The target is the MD-2-related lipid-recognition domain-containing protein from Mirini.

Target sequence: MGSSLILIFAVFSLFSPSYQKNVKIEKVSTCNGKQGQLTDISGLETVEGTSGWGLTGTAELLRNLPNNVTVSGSIYKHLIRWIPVVPVPKMSACDFLRKKLFVYEILRKNSNLPSKCPVKKSTFKFRDVKLDPTEIPWYIPSGCTRIDFKLNLGKKTIACYRVIMNVVNGEVPKKFKCV

Starting minibinder sequence: MREEFEDLTLEELLEILEEIFEEIEEEIELPPEWREEWEELVEELREMDDPEAVIEFMIDLMRVAEALYGITPEEFREIKRFLERQQERLRRRR

Folding the sequences together gives this model.
């Protein structure tokens, strides 16, 4: 009886939240600061919540997304400057939606982001989308991290989005900003 | 007969970082400008002289390469475990 309780406490200690990553989304923008002809994300805002930062507001898809669009990109970490870490593997946008990769599935909670193709012209709404630390992939870089996502039609980049976030083990410093 | 337990010097860490870059370049077709970016980075890290930041970057780099591309040579696992122990020791000294 007593040794079973000790074992249960030991197991729970191994799953302590002190090993979880916390994420503050500091900025969501286009890569060059200008809206293109495919989307308008100017209505998106980051918000501070009790467990971290979330996303709220609207993003517009101004035209139907062609089914042959591909997703690519790059992951950067800030040290002295933004340093390239690895490229994001190139894949079709429809495969990206089907595979539910990265934080996309986290963003789909409390939003009407699409789960499959075809993706039609729409207004996407985000209602206090919060990043749950238990859902953050273990491999996301620590500290100030930037991910650029490109949408491509053939060799032409037709949209580019940039997410800047602060990823830490433990509490996010309240006054520290990546940008 | 003795257990050697030494912190890596910054130069040793940078040598390991260059090995990690080489392994990634063998497995992944990288944008051409990234080799120059990484070469410049090594010199910048030498000037910064912050071993904890270098270790954190190396761990992040290896984790992302493993997760996205499946790059997991036996050498990477040994290096990663060693660097994680060094990171823990450095954090405890603060």
């Amino acid at each position: 009886m007593g040794s079973s309780l000790i074992l249960i406490f030991a197991v729970f200690s191994l799953f302590s939240p002190s090993y979880q990553k916390n994420v503050k989304i500091e900025k969501v923008s286009t890569c060059n600061g200008k809206q293109g002809q495919l989307t308008d994300i100017s209505g998106l805002e980051t918000v501070e919540g009790t467990s971290g930062w979330g996303l709220t507001g609207t993003a517009e898809l101004l035209r139907n997304l062609p089914n042959n669009v591909t997703v690519s990109g790059s992951i950067y970490k800030h040290l002295i400057r933004w340093i390239p870490v690895v490229p994001v593997p190139k894949m079709s946008a429809c495969d990206f939606l089907r595979k539910k990769l990265f934080v996309y599935e986290i963003l789909r909670k409390n939003s009407n982001l699409p789960s499959k193709c075809p993706v039609k012209k729409s207004t996407f709404k985000f209602r206090d989308v919060k990043l749950d630390p238990t859902e953050i992939p273990w491999y996301i870089p620590s500290g100030c991290t930037r991910i650029d996502f490109k949408l491509n039609l053939g060799k032409k980049t037709i949209a580019c989005y940039r997410v800047i976030m602060n990823v830490v083990n433990g509490e996010v410093p309240k006054k520290f900003k990546c940008v | 007969m003795r257990e050697e337990f030494e912190d890596l010097t910054l130069e040793e860490l940078l040598e390991i970082l260059e090995e990690i870059f080489e392994e990634i370049e063998e497995e992944i077709e990288l944008p051409p400008e990234w080799r120059e970016e990484w070469e410049e980075l090594v010199e910048e890290l030498r000037e910064m002289d912050d071993p904890e930041a270098v270790i954190e970057f190396m761990i992040d780099l290896m984790r992302v390469a493993e997760a996205l591309y499946g790059i997991t040579p036996e050498e990477f696992r040994e290096i990663k475990r060693f660097l994680e122990r060094q990171q823990e020791r450095l954090r405890r000294r603060r």

All structures and outcomes here came from computational prediction rather than measurement, and real binding may differ.

The first step made two replacements in the binder, L45I in helix 2 and L68E in helix 3. Together they were predicted to be neutral, and the parent sequence stayed as it was. Leu45 had only grazed the target's Leu79 and Ile80, whereas isoleucine settled against Leu79. Leu68 had rested on the target's Pro89 and Phe102, and glutamate lay against Ile75 and Val86 instead. The binder's Glu56 also lost its salt bridge to the target's Lys77, so gains and losses may have balanced.

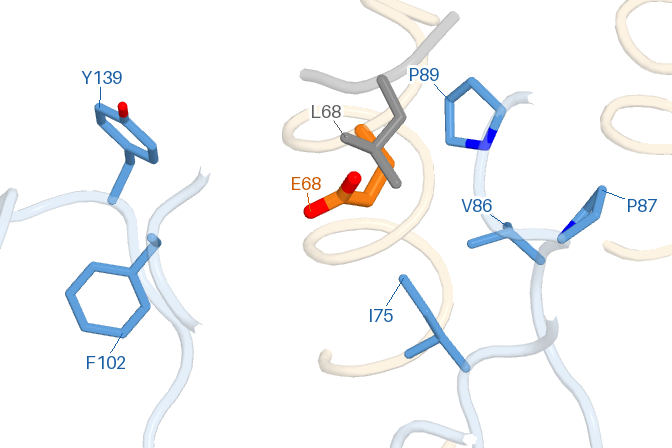
L68E near the target's Ile75, Val86, Pro89 and Phe102, with the old side chain in gray, the new one in orange and target residues in blue. Only one of the repeated predictions is pictured each time, with dashes for its possible hydrogen bonds; the description keeps to bonds found in a majority of the models.

With E66L, in helix 3, computed binding went down sharply. Glu66 had leaned on the target's Trp138, but the leucine variant could not be placed reliably on the target. Leucine might seem a natural neighbor for an aromatic ring, and this one contact did not explain why glutamate was preferred.

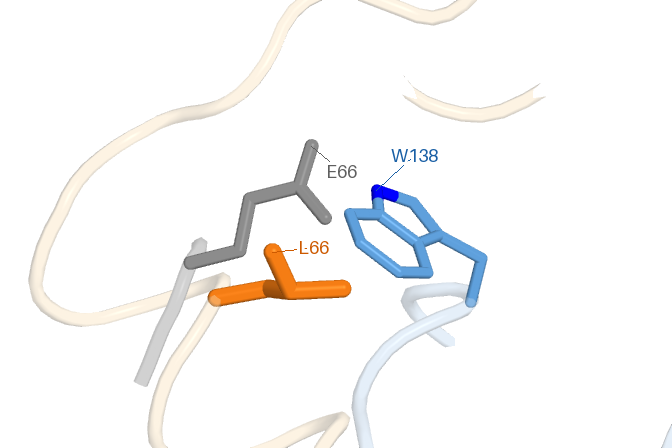
E66L, overlaid on the earlier pose, beside the target's Trp138.

The next step paired F57H with A67V, both in helix 3, and badly underperformed in silico. Phe57 had covered the target's Lys77, Leu79 and Ile83, while Ala67 sat against Trp138 and Tyr139. The variant had no dependable binding position. A polar histidine could have been a poor match for the first patch, or a branched valine too bulky for the second.

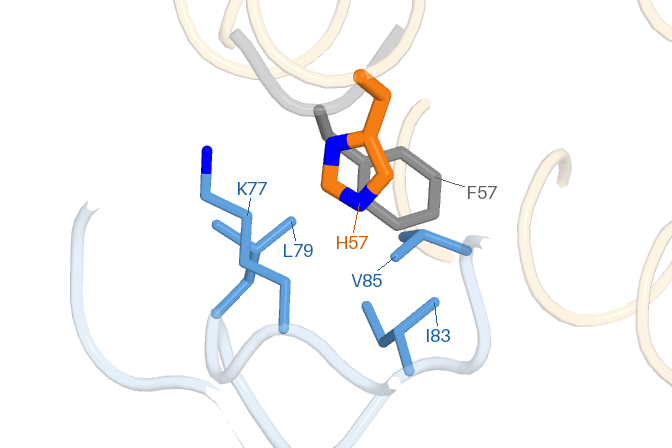
F57H with the target's Lys77, Leu79, Ile83 and Val85.

E37L, in helix 2, was predicted to be highly deleterious. Glu37 had held the target's Arg81 through a salt bridge and a backbone hydrogen bond, and had also touched Pro84. Leucine merely brushed those two residues. The binder's Glu40 lost its own bridge to Arg81 as well, and its Trp38 lost a hydrogen bond to the backbone of the target's Pro84. The acidic side chain therefore seemed to anchor this whole stretch of helix.

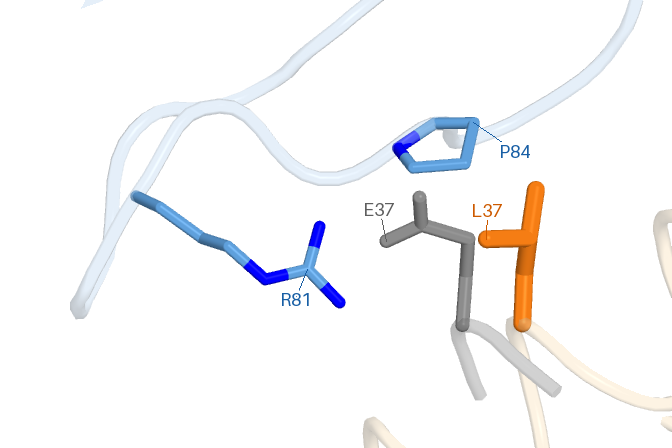
E37L next to the target's Arg81 and Pro84.

A67I, in helix 3, sent computed binding far down. Alanine had fitted its single methyl group against the target's Trp138 and Tyr139, and with isoleucine no convincing complex emerged. Since this replacement came alone, it suggested that the two rings left little room, which would also fit the earlier result involving valine.

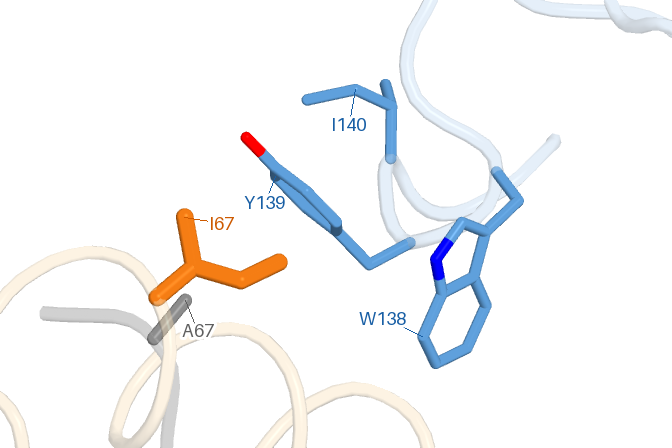
A67I facing the target's Trp138, Tyr139 and Ile140.

The variant carrying M48R, in helix 2, underperformed in silico by a wide margin. Arginine touched the target's Ile80 just as methionine had, but brought a positive charge to a hydrophobic contact, on a loop that already carried Arg81. That mismatch was a plausible cause. The binder's Glu56 and Asp60 also lost polar links to the target, though the same links had disappeared in the first step at no net cost.

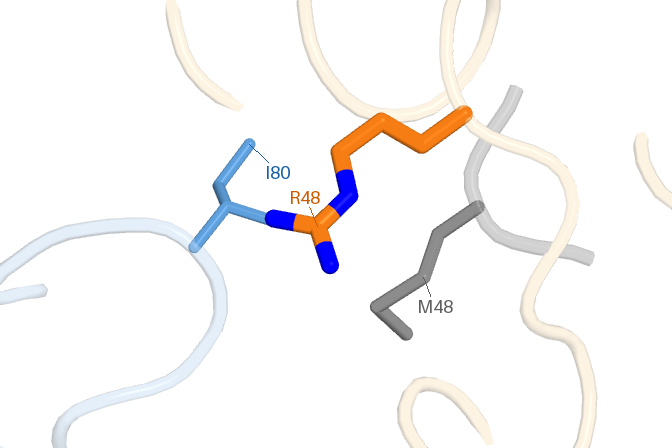
M48R alongside the target's Ile80.

I28H, in the loop before helix 2, and L41M, within that helix, were together predicted to be very harmful. Ile28 had rested on the target's Pro87, whereas histidine found no lasting partner. Methionine kept Leu41's contact with the target's Ile83 and reached Pro84 too, but the binder's Glu37 lost its hold on both Arg81 and Pro84. That loss may have mattered most, although it could not be traced to either replacement.

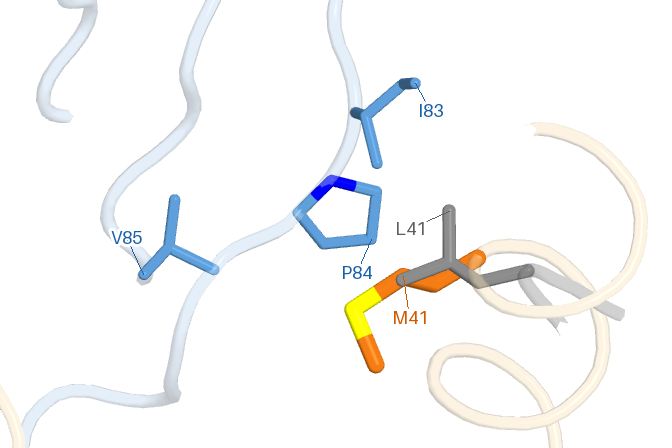
L41M near the target's Ile83, Pro84 and Val85, with the old binder overlaid on the new pose.

Computed binding went down with E44F, in helix 2. Glu44 had lain against the target's Ile80 and Arg81, forming a salt bridge with the latter. Phenylalanine spread more widely, over Leu79, Ile80, Arg81 and Ile83, but could not pair with a charge, and the binder's Glu37 lost its bonds to Arg81 too. Extra hydrophobic contact apparently did not make up for the missing charge pairing.

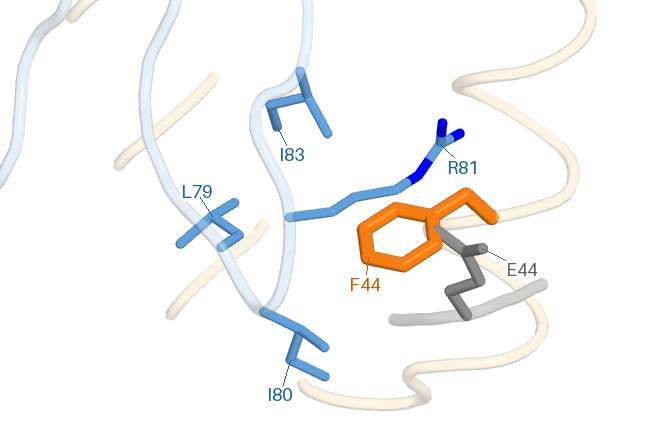
E44F among the target's Leu79, Ile80, Arg81 and Ile83.

D60W, in helix 3, was predicted to be strongly deleterious. Asp60 had formed a salt bridge with the target's Lys77, touched Pro141 and Ser142, and made a hydrogen bond to the Ser142 backbone. The tryptophan variant's position on the target was uncertain. A large, uncharged ring probably suited this spot poorly in both size and chemistry.

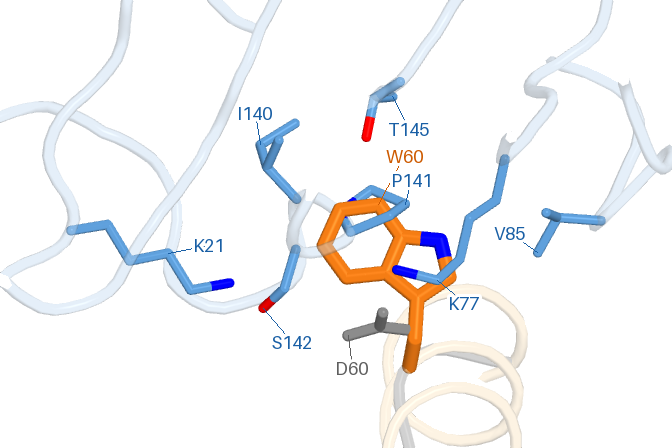
D60W, overlaid on the earlier pose, near the target's Lys77, Pro141 and Ser142.

A step combining F57L and L68I, both in helix 3, underperformed in silico. Leucine at 57 kept the contact with the target's Leu79 but no longer reached Lys77 or Ile83. Isoleucine at 68 kept the target's Pro89 and gave up Phe102. The binder's Glu40 also lost its salt bridge to the target's Arg81. Both replacements preserved hydrophobic character while covering less of the target, and either could have been responsible.

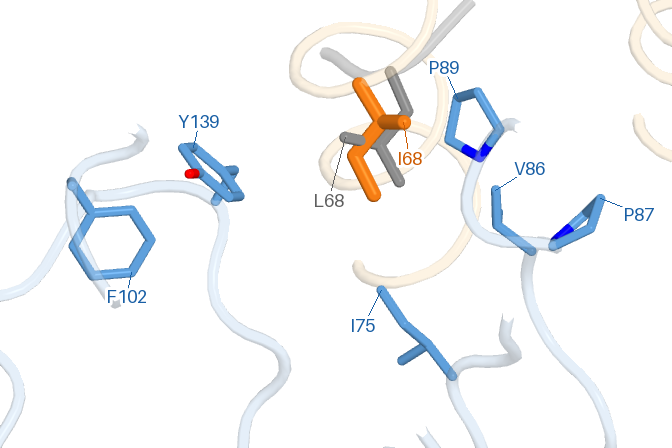
L68I with the target's Val86, Pro87, Pro89 and Phe102.

When L61Q and R63W were made together in helix 3, computed binding fell steeply. Leu61 had touched the target's Val85, and Arg63 had lain along Trp138 and Tyr139, close to the like charge of Lys21. Tryptophan removed that possible repulsion, yet no reliable arrangement of the two proteins was found. Its bulk may have interfered, or polar glutamine may have been a poor partner for the valine.

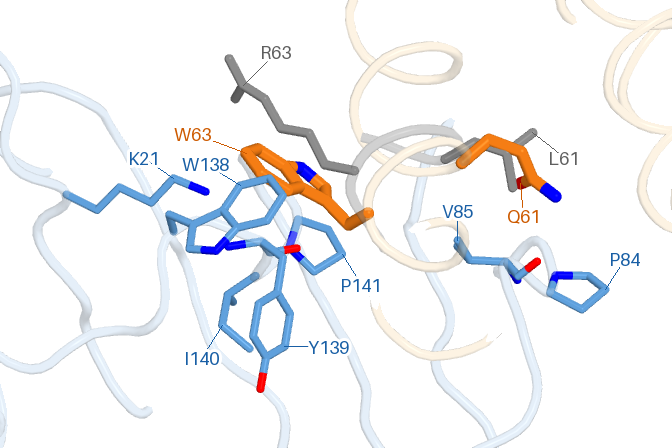
R63W and L61Q, overlaid on the earlier pose, near the target's Lys21, Val85, Trp138 and Tyr139.

The pair D60Y and Y69L, also in helix 3, was predicted to be severely harmful. Tyrosine at 60 touched the target's Lys77, Val85 and Pro141, but lacked the aspartate's salt bridge and hydrogen bond. Tyr69 had covered the target's Val86, Pro87 and Pro89 and hydrogen bonded to the Pro87 backbone, whereas leucine only skimmed Val86. Each replacement thus removed a polar anchor, and their separate costs remained unknown.

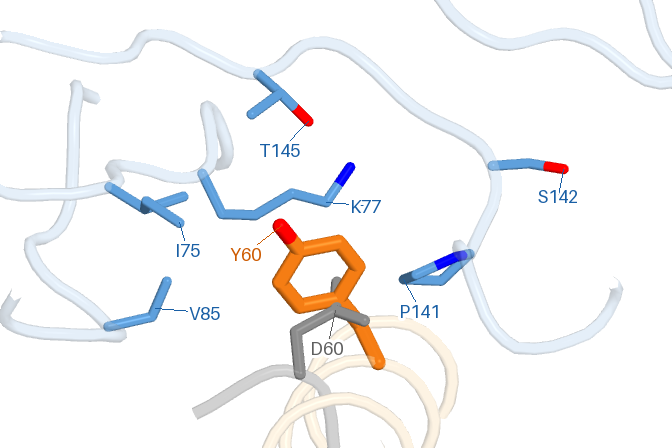
D60Y beside the target's Lys77, Val85, Pro141 and Ser142.

F57W with R63E, another helix 3 pair, greatly underperformed in silico. The variant had no trustworthy placement from which to read new contacts. Tryptophan may have been too large for the space Phe57 filled against the target's Lys77, Leu79 and Ile83. Glutamate could in principle have attracted the target's Lys21, but it was shorter than the arginine that had stretched along Trp138 and Tyr139.

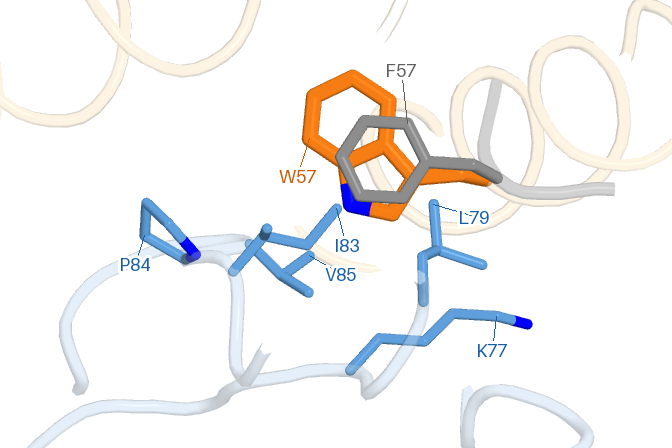
F57W with the target's Lys77, Leu79, Ile83 and Val85.

E56N and A67G, both in helix 3, were jointly predicted to be beneficial, and this variant became the parent sequence. Glu56 had formed a salt bridge with the target's Lys77 and touched Ser142, whereas asparagine made no consistent contact. Glycine came only lightly against the target's Trp138 and Tyr139. Elsewhere, the binder's Leu45 gained contact with the target's Leu79, and its Arg63 was no longer close to Lys21.

Removing a methyl group may have let the helix sit more comfortably against the two rings, in keeping with the results for larger residues at 67. Neither replacement was tested alone, however, so the credit belonged to the pair.

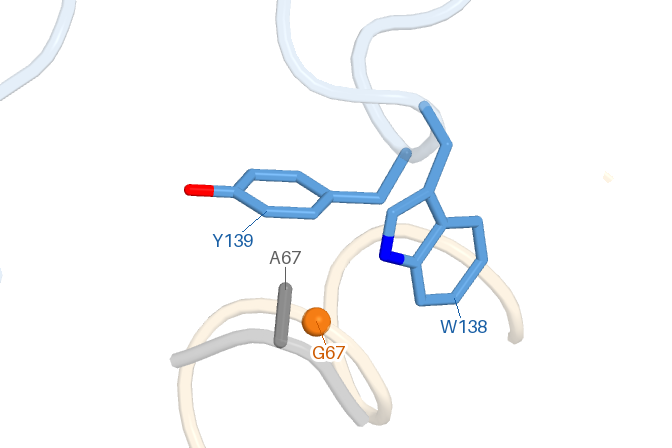
A67G opposite the target's Trp138 and Tyr139.

On the new parent sequence, A53D and Y69Q in helix 3 drove computed binding down heavily. Ala53 had been in faint contact with the target's Leu79, while Tyr69 had supplied a ring against Val86, Pro87 and Pro89 and a hydrogen bond to the Pro87 backbone. The variant could not be positioned with any certainty. Losing the tyrosine was a likely cause, as it may have been with Y69L, but a new charge beside Leu79 could also have contributed.

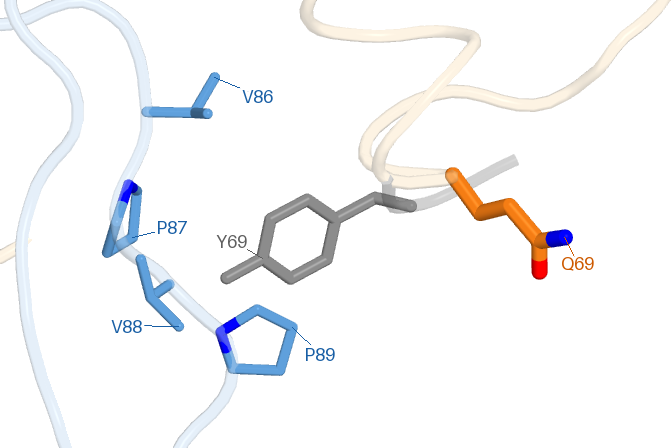
Y69Q, overlaid on the earlier pose, by the target's Val86, Pro87 and Pro89.

E29P, in the loop before helix 2, and E44H, in the helix itself, were predicted to be markedly deleterious as a pair. Glu29 had hardly met the target's Pro87, while Glu44 had formed a salt bridge with Arg81. No clear binding arrangement emerged. Histidine, like phenylalanine before it, lacked the negative charge for that bridge, and proline may also have restricted the shape of the binder's loop.

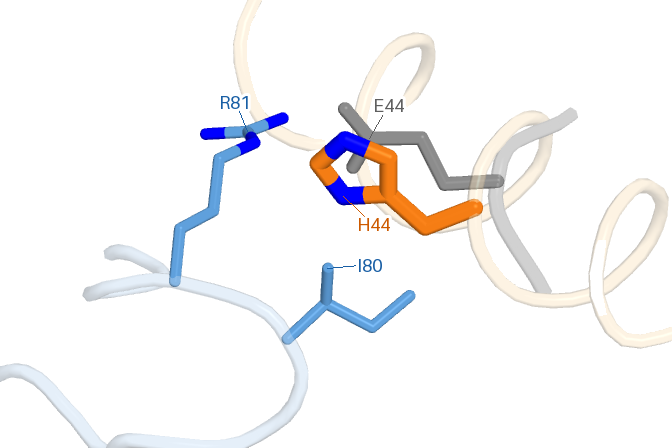
E44H, overlaid on the earlier pose, near the target's Ile80 and Arg81.

With V64L, in helix 3, the design outperformed the parent sequence in silico, and the replacement was kept. Val64 had touched the target's Val85, Val86 and Pro141, whereas leucine touched only Pro141. The binder's Trp38 gained contact with the target's Val85, and its Glu44 kept the salt bridge to Arg81 while no longer resting against that residue. Leucine generally favors a helix more than valine does, which may have helped, but the contacts alone did not explain the gain.

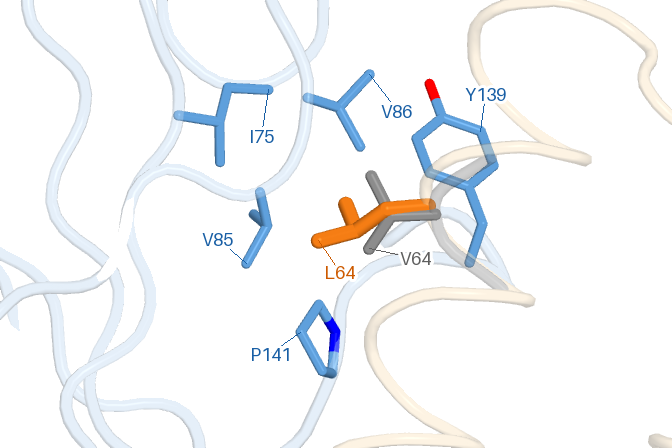
V64L among the target's Val85, Val86, Tyr139 and Pro141.

The best design overall carried E56N, A67G and V64L. Its computed binding was far better than that of the starting design, and its interface was predicted with confidence.

Final sequence: MREEFEDLTLEELLEILEEIFEEIEEEIELPPEWREEWEELVEELREMDDPEAVINFMIDLMRLAEGLYGITPEEFREIKRFLERQQERLRRRR

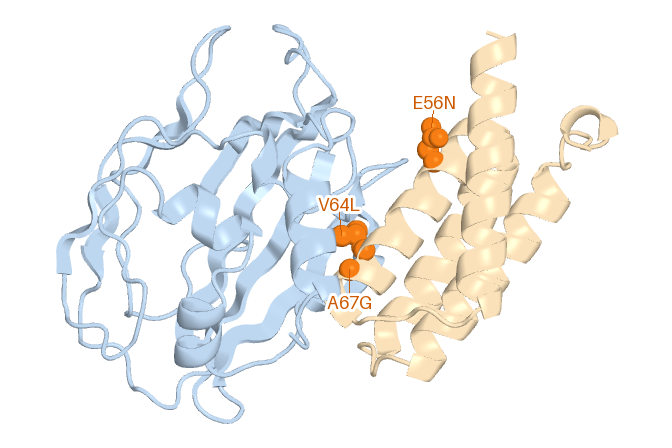
The whole final complex, with the target in pale blue, the binder in pale orange and the side chains that differ from the start as orange spheres.

The predictions favored a binder that covered the target's hydrophobic stretch from Leu79 to Pro89. The binder's Ile28 and Leu30 met Pro87, Leu41 met Ile83, Leu45 met Leu79, Met48 met Ile80 and Leu61 met Val85. Trp34 lay along the target's Pro84 to Pro87, although it was never varied, and neither was Trp38, which hydrogen bonded to the Pro84 backbone. Phenylalanine at 57 and tyrosine at 69 appeared to suit their sites, with the caution that their alternatives were only tested in pairs.

Around that surface, the predictions favored acidic partners for the target's positive charges: the binder's Glu37, Glu40 and Glu44 for Arg81, and Asp60 for Lys77. A second acid for Lys77, at binder position 56, appeared dispensable. Beside the target's Trp138 and Tyr139, the preferred arrangement was a very small residue at binder position 67, with Arg63, Glu66 and Leu68 retained, while leucine at 64 was preferred against the target's Pro141. The replacements to avoid, by these predictions, were hydrophobic or aromatic residues in place of the acids at 37, 44, 60 and 66, a positive charge at 48, and branched bulk at 67.